# An antibody Fv against the helices of an Hpt domain

The starting design was an antibody Fv set against the helical surface of an Hpt domain-containing protein from Polaribacter. Nothing here comes from a binding experiment: structures and outcomes alike were computed.

Target sequence: MITEQPNFTVIDKMSGGSSDVRVLILEVIKEEFPEEQKEYFYQLEQKNYKKLQEIVHKIKHKISTLGLEESYVIANNYEKNLRKESLELATDFKDILTIIENFVKKIS

Starting design: VH: EVHLLESGGNLVQPGGSLRLSCAASGFHFIIYGMSWVRQAPGKGLEWVSGVRPFGLDADYADAVKGRFTITRDNSKNTLYLQMNSLRAEDTAIYYCAKSHFLGSESGFDSWGQGTLVTVSS VL: DIQMTQSPSSLSASVGDRVTITCQASQDIGEQVAWYQQKPGKAPELRIYDGYFHNTGVPSRFSGSGSGTDFTFTISSLQPEDIATYYCQQYQDTPFTFGPGTKVDIK

In silico complex, binder last:
């Protein structure tokens, strides 16, 4: 079970600690993540491994931006599994999506 | 829609100076890395300089280091390139380019149309 | 600085042909490679980023592959609108160097 939570370490390093910049970065994540998550589950249902790779890759960048270091390693390995048409780590990745979903709802 | 518009290209003599501008719209300018890329007539693309989000760090190609200065004005959504001690080999179309994703290391997903700099006697 | 080379420097192919362009880095750059299409008189356009992934709106006939030092860009079925020069670019470290380009024409 993944217990890692989003943090602002990466965002604050990018922004030099500016709260205005932090807000803008979080607005981009809030705008993009729900549609990426929706598309992920749609393509998972369709077993479209190529599209899954693209979506997981986009979400992986958000995982990194949210300072989720352990989750990034999992997402990176899942992306590699998808290149081999394997769903190994799909359950772990789903847990990561729930963590980000809850965070996005909290900052809405 | 992302839009980048370069200006300030001109004919100058060797040793002269120019300042290029890139007006940006359609995205949150401050949170993306920005770069200048040039292309000499009939030649390939050459990365010139880049600045990270928020403008904390800048980097330069060796060919321009010490002569060119990149800056960003986040209040005006404008990227600048101050070019001093210009040489004939600086003759090129100069493009403004936006990095693809936050943290700026996934390539350039938006480009302006470029501005022509000609350095000639 | 990381050097990027491309092969071939130019090619001509028929509509419907498979076209392959290669790019080599002077050191291991992982998958930190982009591919650009530049049509005559126009700014470059990003086609592939991070070695494999399509930029928004890129047709499925374009693909990228490779890791480490050797990278490939493929057009599975060449179309007339694909006449352009193609550039690879590394972004592992500054300066973010480009390959010299590959000019693609229709026979």
């Amino acid at each position: 079970m993944i217990t890692e939570q989003p943090n602002f370490t990466v965002i604050d390093k990018m922004s030099g600690g500016s709260s205005d910049v932090r807000v803008l970065i979080l607005e981009v994540i809030k705008e993009e993540f729900p549609e990426e998550q929706k598309e992920y589950f749609y393509q998972l249902e369709q077993k479209n491994y190529k599209k899954l790779q693209e979506i997981v890759h986009k979400i992986k960048h958000k995982i990194s931006t949210l300072g989720l270091e352990e989750s990034y390693v999992i997402a990176n390995n899942y992306e590699k599994n998808l290149r081999k048409e394997s769903l190994e780590l799909a359950t772990d990745f789903k847990d990561i999506l729930t963590i980000i979903e809850n965070f996005v709802k909290k900052i809405s | 829609e992302v839009h980048l518009l370069e200006s300030g290209g001109n004919l100058v003599q060797p040793g002269g100076s120019l300042r290029l501008s890139c007006a940006a719209s359609g995205f949150h300018f401050i949170i993306y890395g920005m770069s200048w890329v040039r292309q000499a007539p009939g030649k390939g693309l050459e990365w010139v300089s880049g600045v990270r989000p928020f403008g904390l760090d800048a980097d330069y190609a060796d060919a321009v280091k010490g002569r060119f200065t990149i800056t960003r004005d986040n209040s005006k959504n404008t990227l600048y390139l101050q070019m001093n001690s210009l040489r004939a080999e600086d003759t090129a179309i100069y493009y403004c380019a936006k990095s693809h994703f936050l943290g700026s290391e996934s390539g350039f997903d938006s480009w302006g149309q470029g501005t022509l700099v000609t350095v000639s006697s | 600085d990381i050097q990027m080379t491309q092969s071939p420097s130019s090619l001509s192919a028929s509509v419907g042909d498979r076209v392959t362009i290669t790019c080599q880095a002077s050191q291991d750059i992982g998958e930190q490679v982009a591919w650009y299409q530049q049509k005559p008189g126009k700014a470059p356009e990003l086609r592939i980023y991070d070695g494999y992934f399509h930029n928004t709106g890129v047709p499925s006939r374009f693909s990228g592959s490779g890791s480490g030092t050797d990278f490939t860009f493929t057009i599975s079925s060449l179309q007339p609108e694909d006449i352009a020069t193609y550039y690879c670019q590394q972004y592992q470290d500054t300066p973010f160097t480009f390959g010299p380009g590959t000019k693609v024409d229709i026979k």

Numbering is sequential along each chain and follows no antibody scheme. Binder residues are marked VH or VL; unmarked residues are the target's.

VH covered a largely nonpolar patch. VH Ile31 in CDR-H1 lay against Leu24, Ile25 and Val28, and VH Phe54 in CDR-H2 against Ser15 and Val21. In CDR-H3, VH Leu102 met Met14 and Ile25, and VH Phe101 met His61.

VL faced more polar ground. In CDR-L2, VL Asp50 hydrogen-bonded to His57 and His61, VL Tyr52 leaned on Arg83, VL Phe53 covered Gln53, Glu54 and His57, and VL His54 hydrogen-bonded to Glu54. Framework residue VL Tyr49 rested on His57, while VL Glu31 in CDR-L1 formed a salt bridge with Arg83, close to the like-charged Glu79.

## Step 1. VH Y32W + VH S106T

If these substitutions were made, binding would probably be compromised. VH Tyr32 had grazed Val28, whereas tryptophan found no lasting contact. At VH 106, threonine brushed His61 just as serine had. The added bulk bought no new contact, and the starting design was kept.

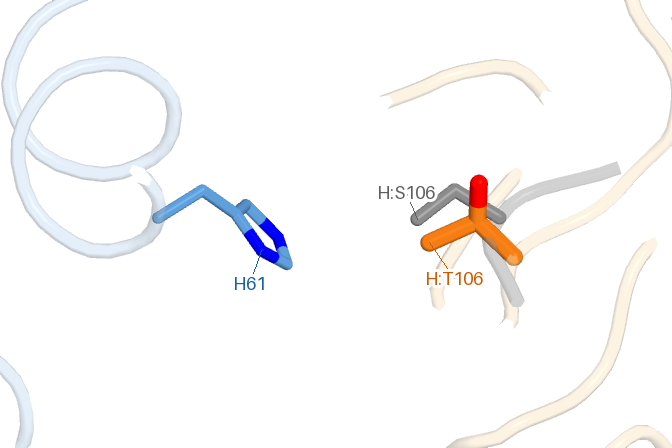
VH S106T beside His61, with the old side chain gray, the new one orange and target residues blue, as in all close-ups. Throughout, dashed lines are the polar contacts of just the one model drawn; the text counts only contacts that most of the models share.

## Step 2. VH G103L + VL F53Y

With this pair, predicted binding rose. VH Gly103 had only skimmed Met14; leucine supplied a nonpolar side chain against both Met14 and Ile25, although VH Leu102 gave up Ile25. VL Tyr53 preserved the ring's contacts with Gln53, Glu54 and His57 and added hydrogen bonds to Glu79 and Arg83, consistent with a hydroxyl that can both donate and accept. Either substitution could have helped, and both entered the best design so far.

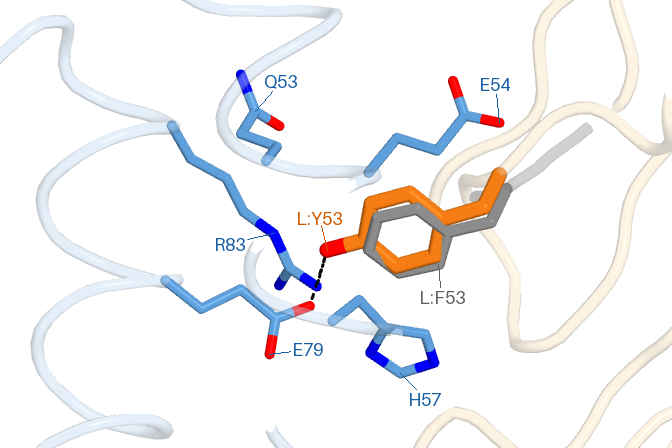
VL F53Y among Gln53, Glu54, His57, Glu79 and Arg83.

## Step 3. VH I31L + VH F54V + VL Y52R

The computed outcome was a gain in binding. VH Leu31 met Leu24 and Ile25 as isoleucine had. VH Val54 held Ser15 and Val21 but lost Met14, which phenylalanine had by then reached. VL Arg52 lay against Arg83 like the tyrosine before it, now bringing two positive charges together. These contacts did not explain the gain, but all three substitutions were carried forward.

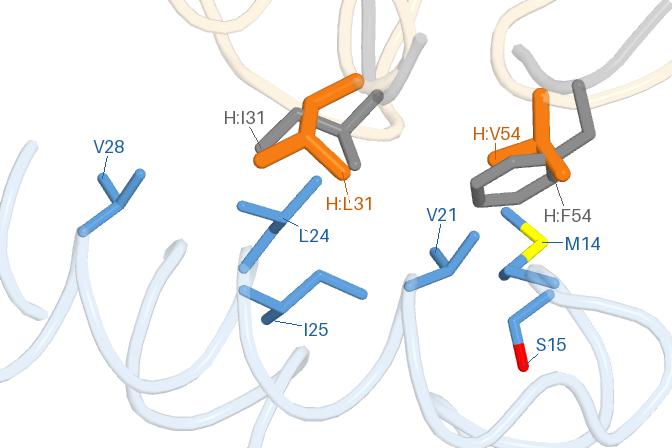
VH I31L and VH F54V near Met14, Ser15, Val21, Leu24, Ile25 and Val28.

## Step 4. VH G33F + VH H100L + VH F101N

The model indicated that this trio left the interface about as strong. VH 33 and VH 100 had no steady hold on the target before or after. VH Phe101 had spread across His57, Lys58 and His61, while asparagine merely brushed His61. The ring was apparently dispensable, unless its partners compensated. The variant was not adopted.

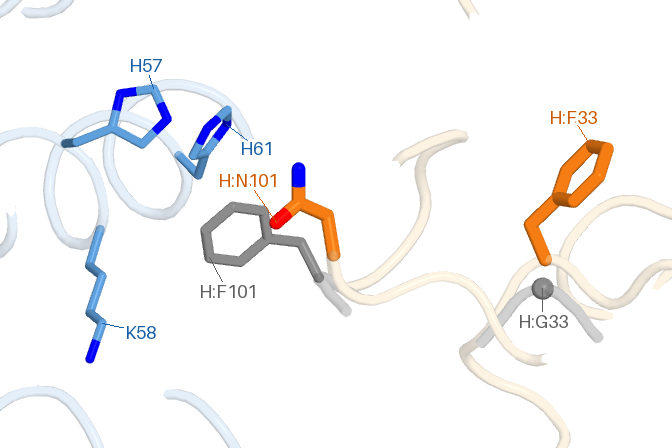
VH F101N and VH G33F, with His57, Lys58 and His61.

## Step 5. VH G55T + VH S104E

On this prediction, the pair made binding no different. VH 55 stayed clear of the target. VH Ser104 had skimmed His61, and the longer glutamate lay against it and formed a hydrogen bond. Such a bond may only repay the cost of taking a carboxylate out of water. Neither substitution was kept.

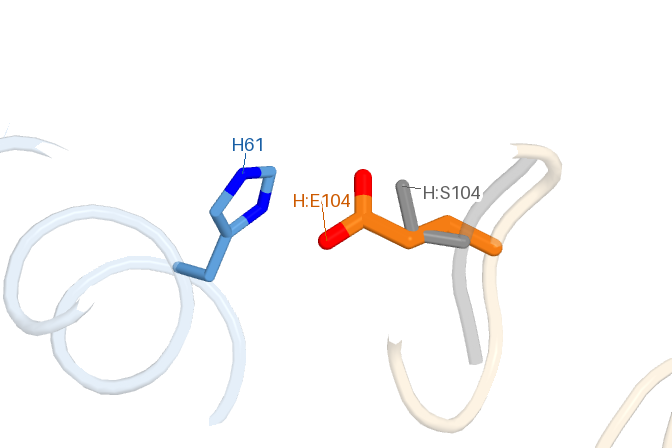
VH S104E next to His61.

## Step 6. VL H54S + VL T94L

For this variant, binding probably persisted unchanged. VL His54 by now only grazed Glu54, and serine let that contact go. VL 94, in CDR-L3, engaged the target as neither threonine nor leucine. Little was at stake in these contacts, and the step 3 design remained the best so far.

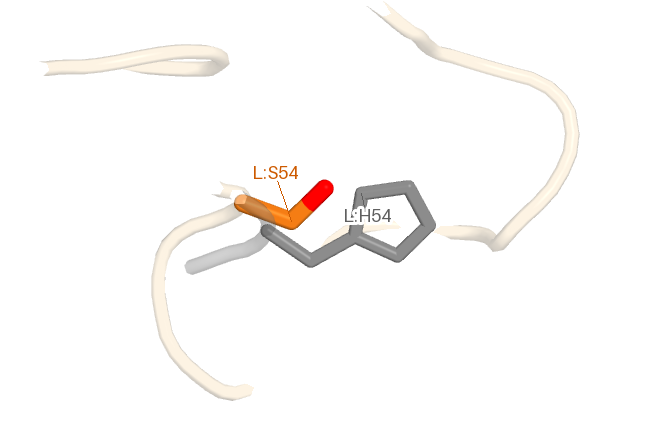
VL H54S, with no target residue close enough to be drawn.

## Step 7. VH L31M + VL Y53H + VL H54M

Were these three made, binding would probably be severely compromised. The variant could not be placed reliably on the target, so its contacts were unknown. It replaced VH Leu31, which had met Leu24 and Ile25, and VL Tyr53, whose reach to Glu79 and Arg83 a shorter histidine might not match. VL His54 had been marginal. The set was discarded.

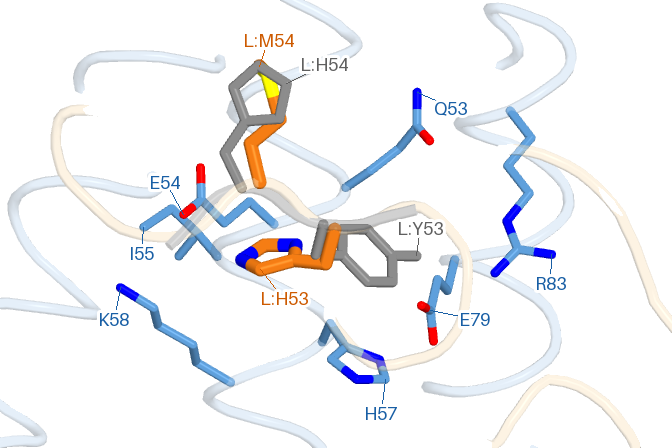
VL Y53H and VL H54M, laid onto the earlier design's pose near Gln53, Glu54, His57, Glu79 and Arg83.

## Step 8. VH L31T + VH L102A + VL D50E

With this combination, modelled binding dropped sharply. VH Thr31 met Val28 instead of Leu24 and Ile25. VH Leu102 had rested on Val28, but alanine only grazed it and Glu32. VL Glu50 stayed against His57 without aspartate's hydrogen bond, and VH Val54 lost Ser15.

New contacts, including VH Ile30 with Leu24, VH Leu103 with Val28 and a hydrogen bond from VL Tyr49 to Glu54, did not make up the difference. Shrinking two leucines plausibly loosened the nonpolar fit. Nothing was carried forward.

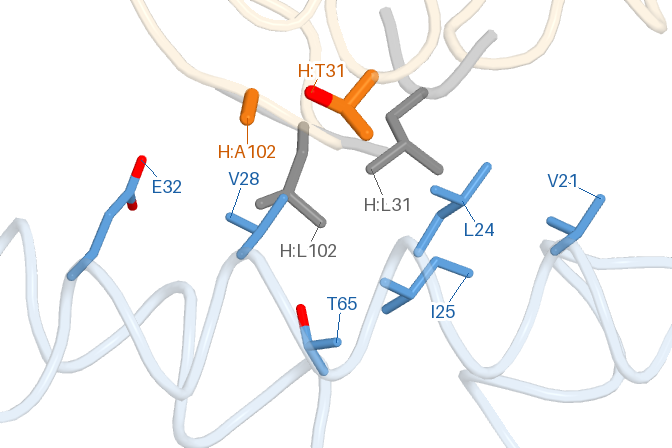
VH L31T and VH L102A near Leu24, Ile25, Val28 and Glu32.

## Step 9. VH I30V + VH L102N + VL Y49P

The predicted outcome was a large loss of binding. VH Val30 settled against Val21, which isoleucine had only skimmed, and VH Asn102 traded leucine's contact with Val28 for a hydrogen bond to Glu32. VL Pro49 lost tyrosine's light contacts with Glu54, His57 and Lys58, and may have distorted the framework.

The binder shifted, parting VH Phe101 from His61 and costing VL Asp50 its packing with His57 and VL Tyr53 its bond to Arg83. The variant was dropped.

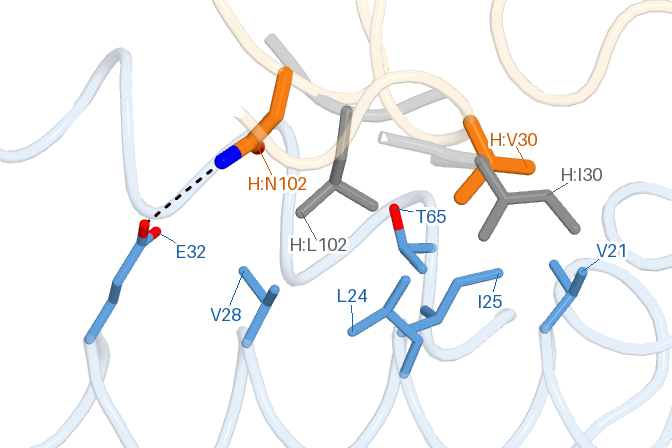
VH L102N and VH I30V near Val21, Leu24, Val28 and Glu32.

## Step 10. VH I30N + VH L31W + VH L103P

According to the model, these substitutions greatly weakened the interface. VH Asn30 lay closer against Leu24 than isoleucine had. VH Trp31 spread over Leu24, Glu27, Val28 and Glu31 but left Ile25, while VH Pro103 abandoned Met14 and Ile25. The binder moved, separating VH Val54 from Ser15, VH Phe101 from His61 and VH Leu102 from Val28. A bulky ring or a constrained loop could have displaced it, and the set was rejected.

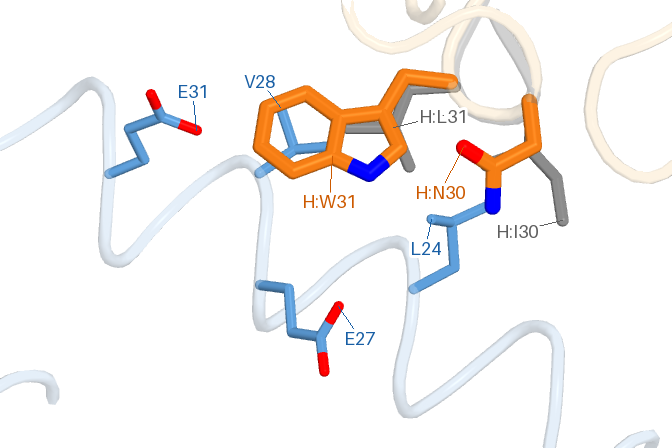
VH L31W and VH I30N, with the old binder laid onto the new pose beside Leu24, Glu27, Val28 and Glu31.

## Step 11. VH L103V + VH E105G + VL T94Y

By this prediction, binding would be much the same. VH Val103 fell short of Met14 and Ile25 and only brushed Thr65. The other two positions made no steady contact in either form. Leucine's reach therefore seemed not to be essential, at least in this combination. The best design so far was unchanged.

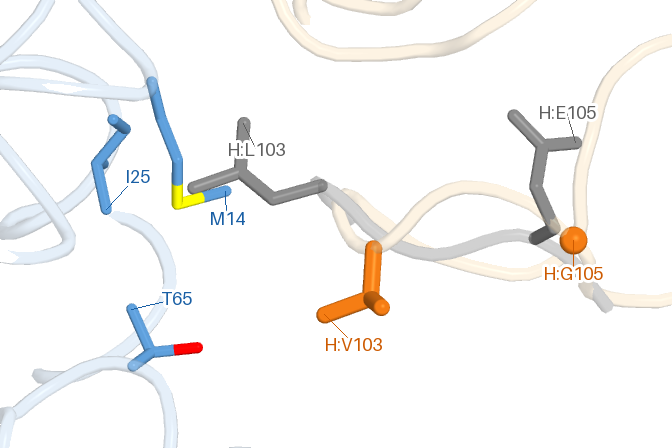
VH L103V and VH E105G, with Met14, Ile25 and Thr65.

## Step 12. VH V54H + VH L103M + VL Y53I

For this variant, binding probably deteriorated greatly. VH His54 only skimmed Met14 and Ser15, losing valine's contact with Val21, whereas VH Met103 preserved leucine's contacts. VL Ile53 still covered Gln53, Glu54 and His57 but had no hydroxyl for Glu79 and Arg83. VL His54 gained hydrogen bonds to Glu54, yet the losses at VH 54 and VL 53 presumably mattered more. None was retained.

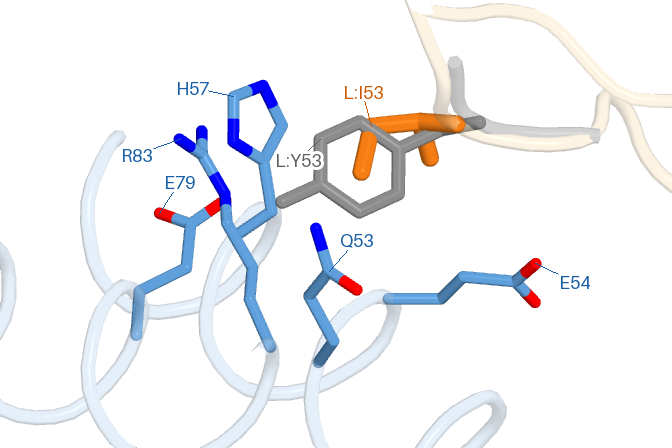
VL Y53I among Gln53, Glu54, His57, Glu79 and Arg83.

## Step 13. VH S104N + VL Y49W + VL Y53N

If this set were introduced, binding would be expected to suffer badly. No trustworthy arrangement of the complex emerged. VH Ser104 and VL Tyr49 had made only light contacts, while VL Tyr53 had combined packing with hydrogen bonding. Its loss was again a suspect, though tryptophan might also have crowded the framework. The variant was set aside.

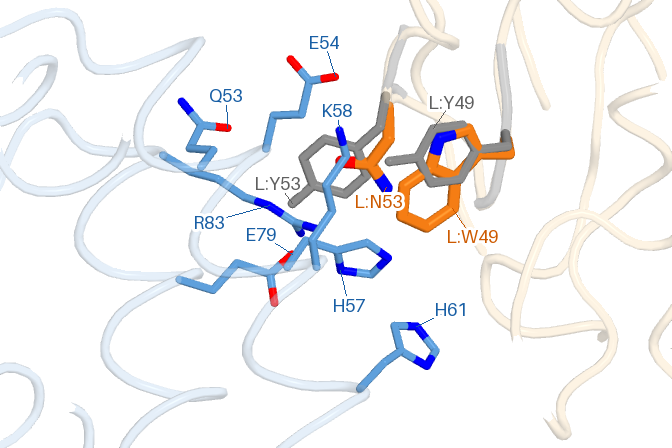
VL Y53N and VL Y49W, laid onto the earlier design's pose near Glu54, His57, Lys58, Glu79 and Arg83.

## Step 14. VH V54K + VL Y49R

With these two, binding fell steeply in the model. VH Lys54 left Ser15 and Val21 for Ser18. VL Arg49 brushed His57 and Lys58 but no longer Glu54. One positive charge thus replaced a nonpolar contact and another approached a lysine; either could have been costly. Neither was kept.

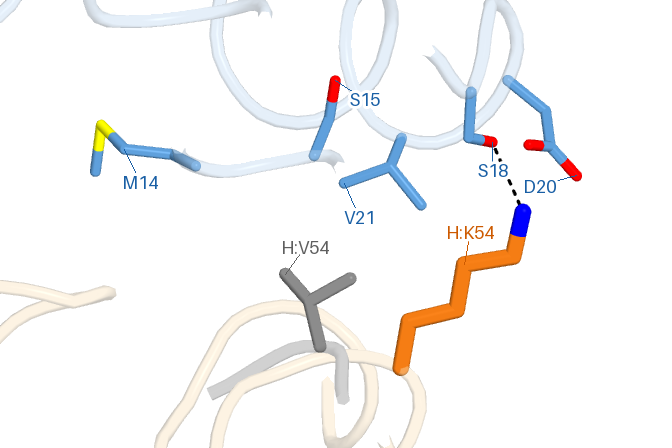
VH V54K near Met14, Ser15, Ser18, Asp20 and Val21.

## Step 15. VH V54A + VH F101L

The computed result was a loss of binding. VH Ala54 only grazed Met14, Ser15 and Val21. VH Leu101 held His61 but released His57 and Lys58, while VL Tyr49 closed on His57. Since step 4 had tolerated losing the VH 101 ring, alanine's short reach was the likelier cause, though this was not isolated. The step 3 design stood.

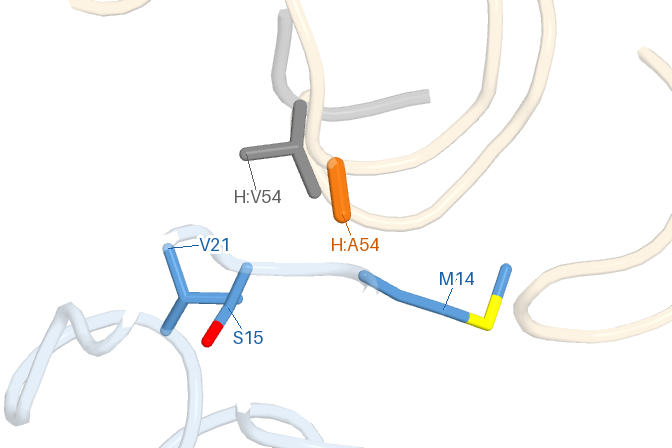
VH V54A facing Met14, Ser15 and Val21.

## Step 16. VH F29V + VL H54S + VL Q92N

The model found that this trio strengthened the interface. Neither VH 29 nor VL 92 engaged the target before or after. VL Ser54 brushed Lys50 as well as Glu54, but the same substitution had accompanied no gain in step 6. Elsewhere, VH Val54 picked up Met14, hinting at an indirect adjustment of the loops. The variant became the best design so far.

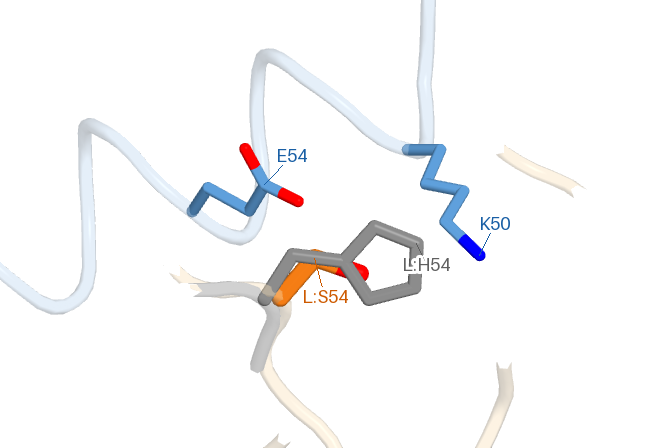
VL H54S beside Lys50 and Glu54.

## Step 17. VH L103I + VL R52G + VL S54N

On this prediction, these substitutions made binding weaker. VH Ile103 kept Met14 and Ile25 and added Thr65, while VL Asn54 grazed Glu54 but no longer Lys50. VL Gly52 gave up arginine's contact with Arg83, suggesting that a side chain there was useful despite the like charge. The set was not adopted.

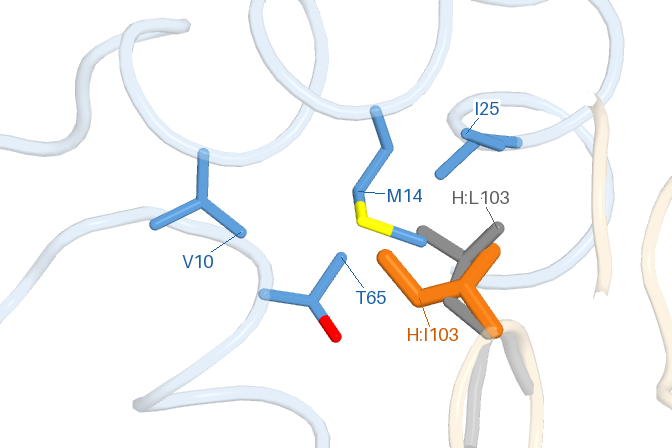
VH L103I among Val10, Met14, Ile25 and Thr65.

## The resulting design

The best design overall came from step 16. It carried F29V, I31L, F54V and G103L in VH, and Y52R, F53Y, H54S and Q92N in VL. It was predicted to bind far better than the start, with a confidently modelled interface.

Final design: VH: EVHLLESGGNLVQPGGSLRLSCAASGFHVILYGMSWVRQAPGKGLEWVSGVRPVGLDADYADAVKGRFTITRDNSKNTLYLQMNSLRAEDTAIYYCAKSHFLLSESGFDSWGQGTLVTVSS VL: DIQMTQSPSSLSASVGDRVTITCQASQDIGEQVAWYQQKPGKAPELRIYDGRYSNTGVPSRFSGSGSGTDFTFTISSLQPEDIATYYCQQYNDTPFTFGPGTKVDIK

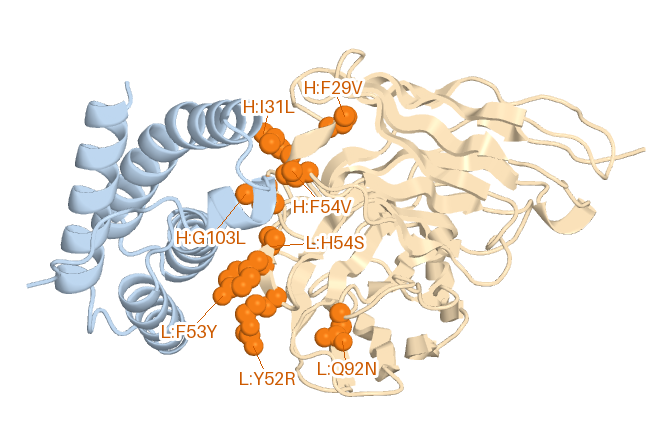
The whole final complex, with the target pale blue, the binder pale orange and side chains that differ from the start as orange spheres.

## What this target wants from a binder

Because substitutions always came in groups, single-position preferences remain inferences. On the nonpolar patch, the predictions favored medium-sized aliphatic side chains: VH Leu31 against Leu24 and Ile25, VH Val54 against Met14, Ser15 and Val21, VH Leu102 against Val28, and VH Leu103 against Met14 and Ile25. Valine appeared tolerable at VH 103. VH His28 also met Leu24, and VH Phe101 covered His57, Lys58 and His61, though its ring seemed less critical.

On the polar side, they favored tyrosine at VL 53, with its ring on Gln53, Glu54 and His57 and hydrogen bonds to Glu79 and Arg83. Around it, VL Asp50 bonded to His57, VL Glu31 paired with Arg83, and a long side chain at VL 52 lay against that same arginine.

The predictions disfavored variants that replaced VL Tyr53, VL Tyr49 or VH Leu102, moved VH 31 away from leucine, or put histidine, lysine or alanine at VH 54. They also disfavored those with proline at VH 103 or glycine at VL 52. New hydrogen bonds at the margins did not rescue designs that had lost central contacts.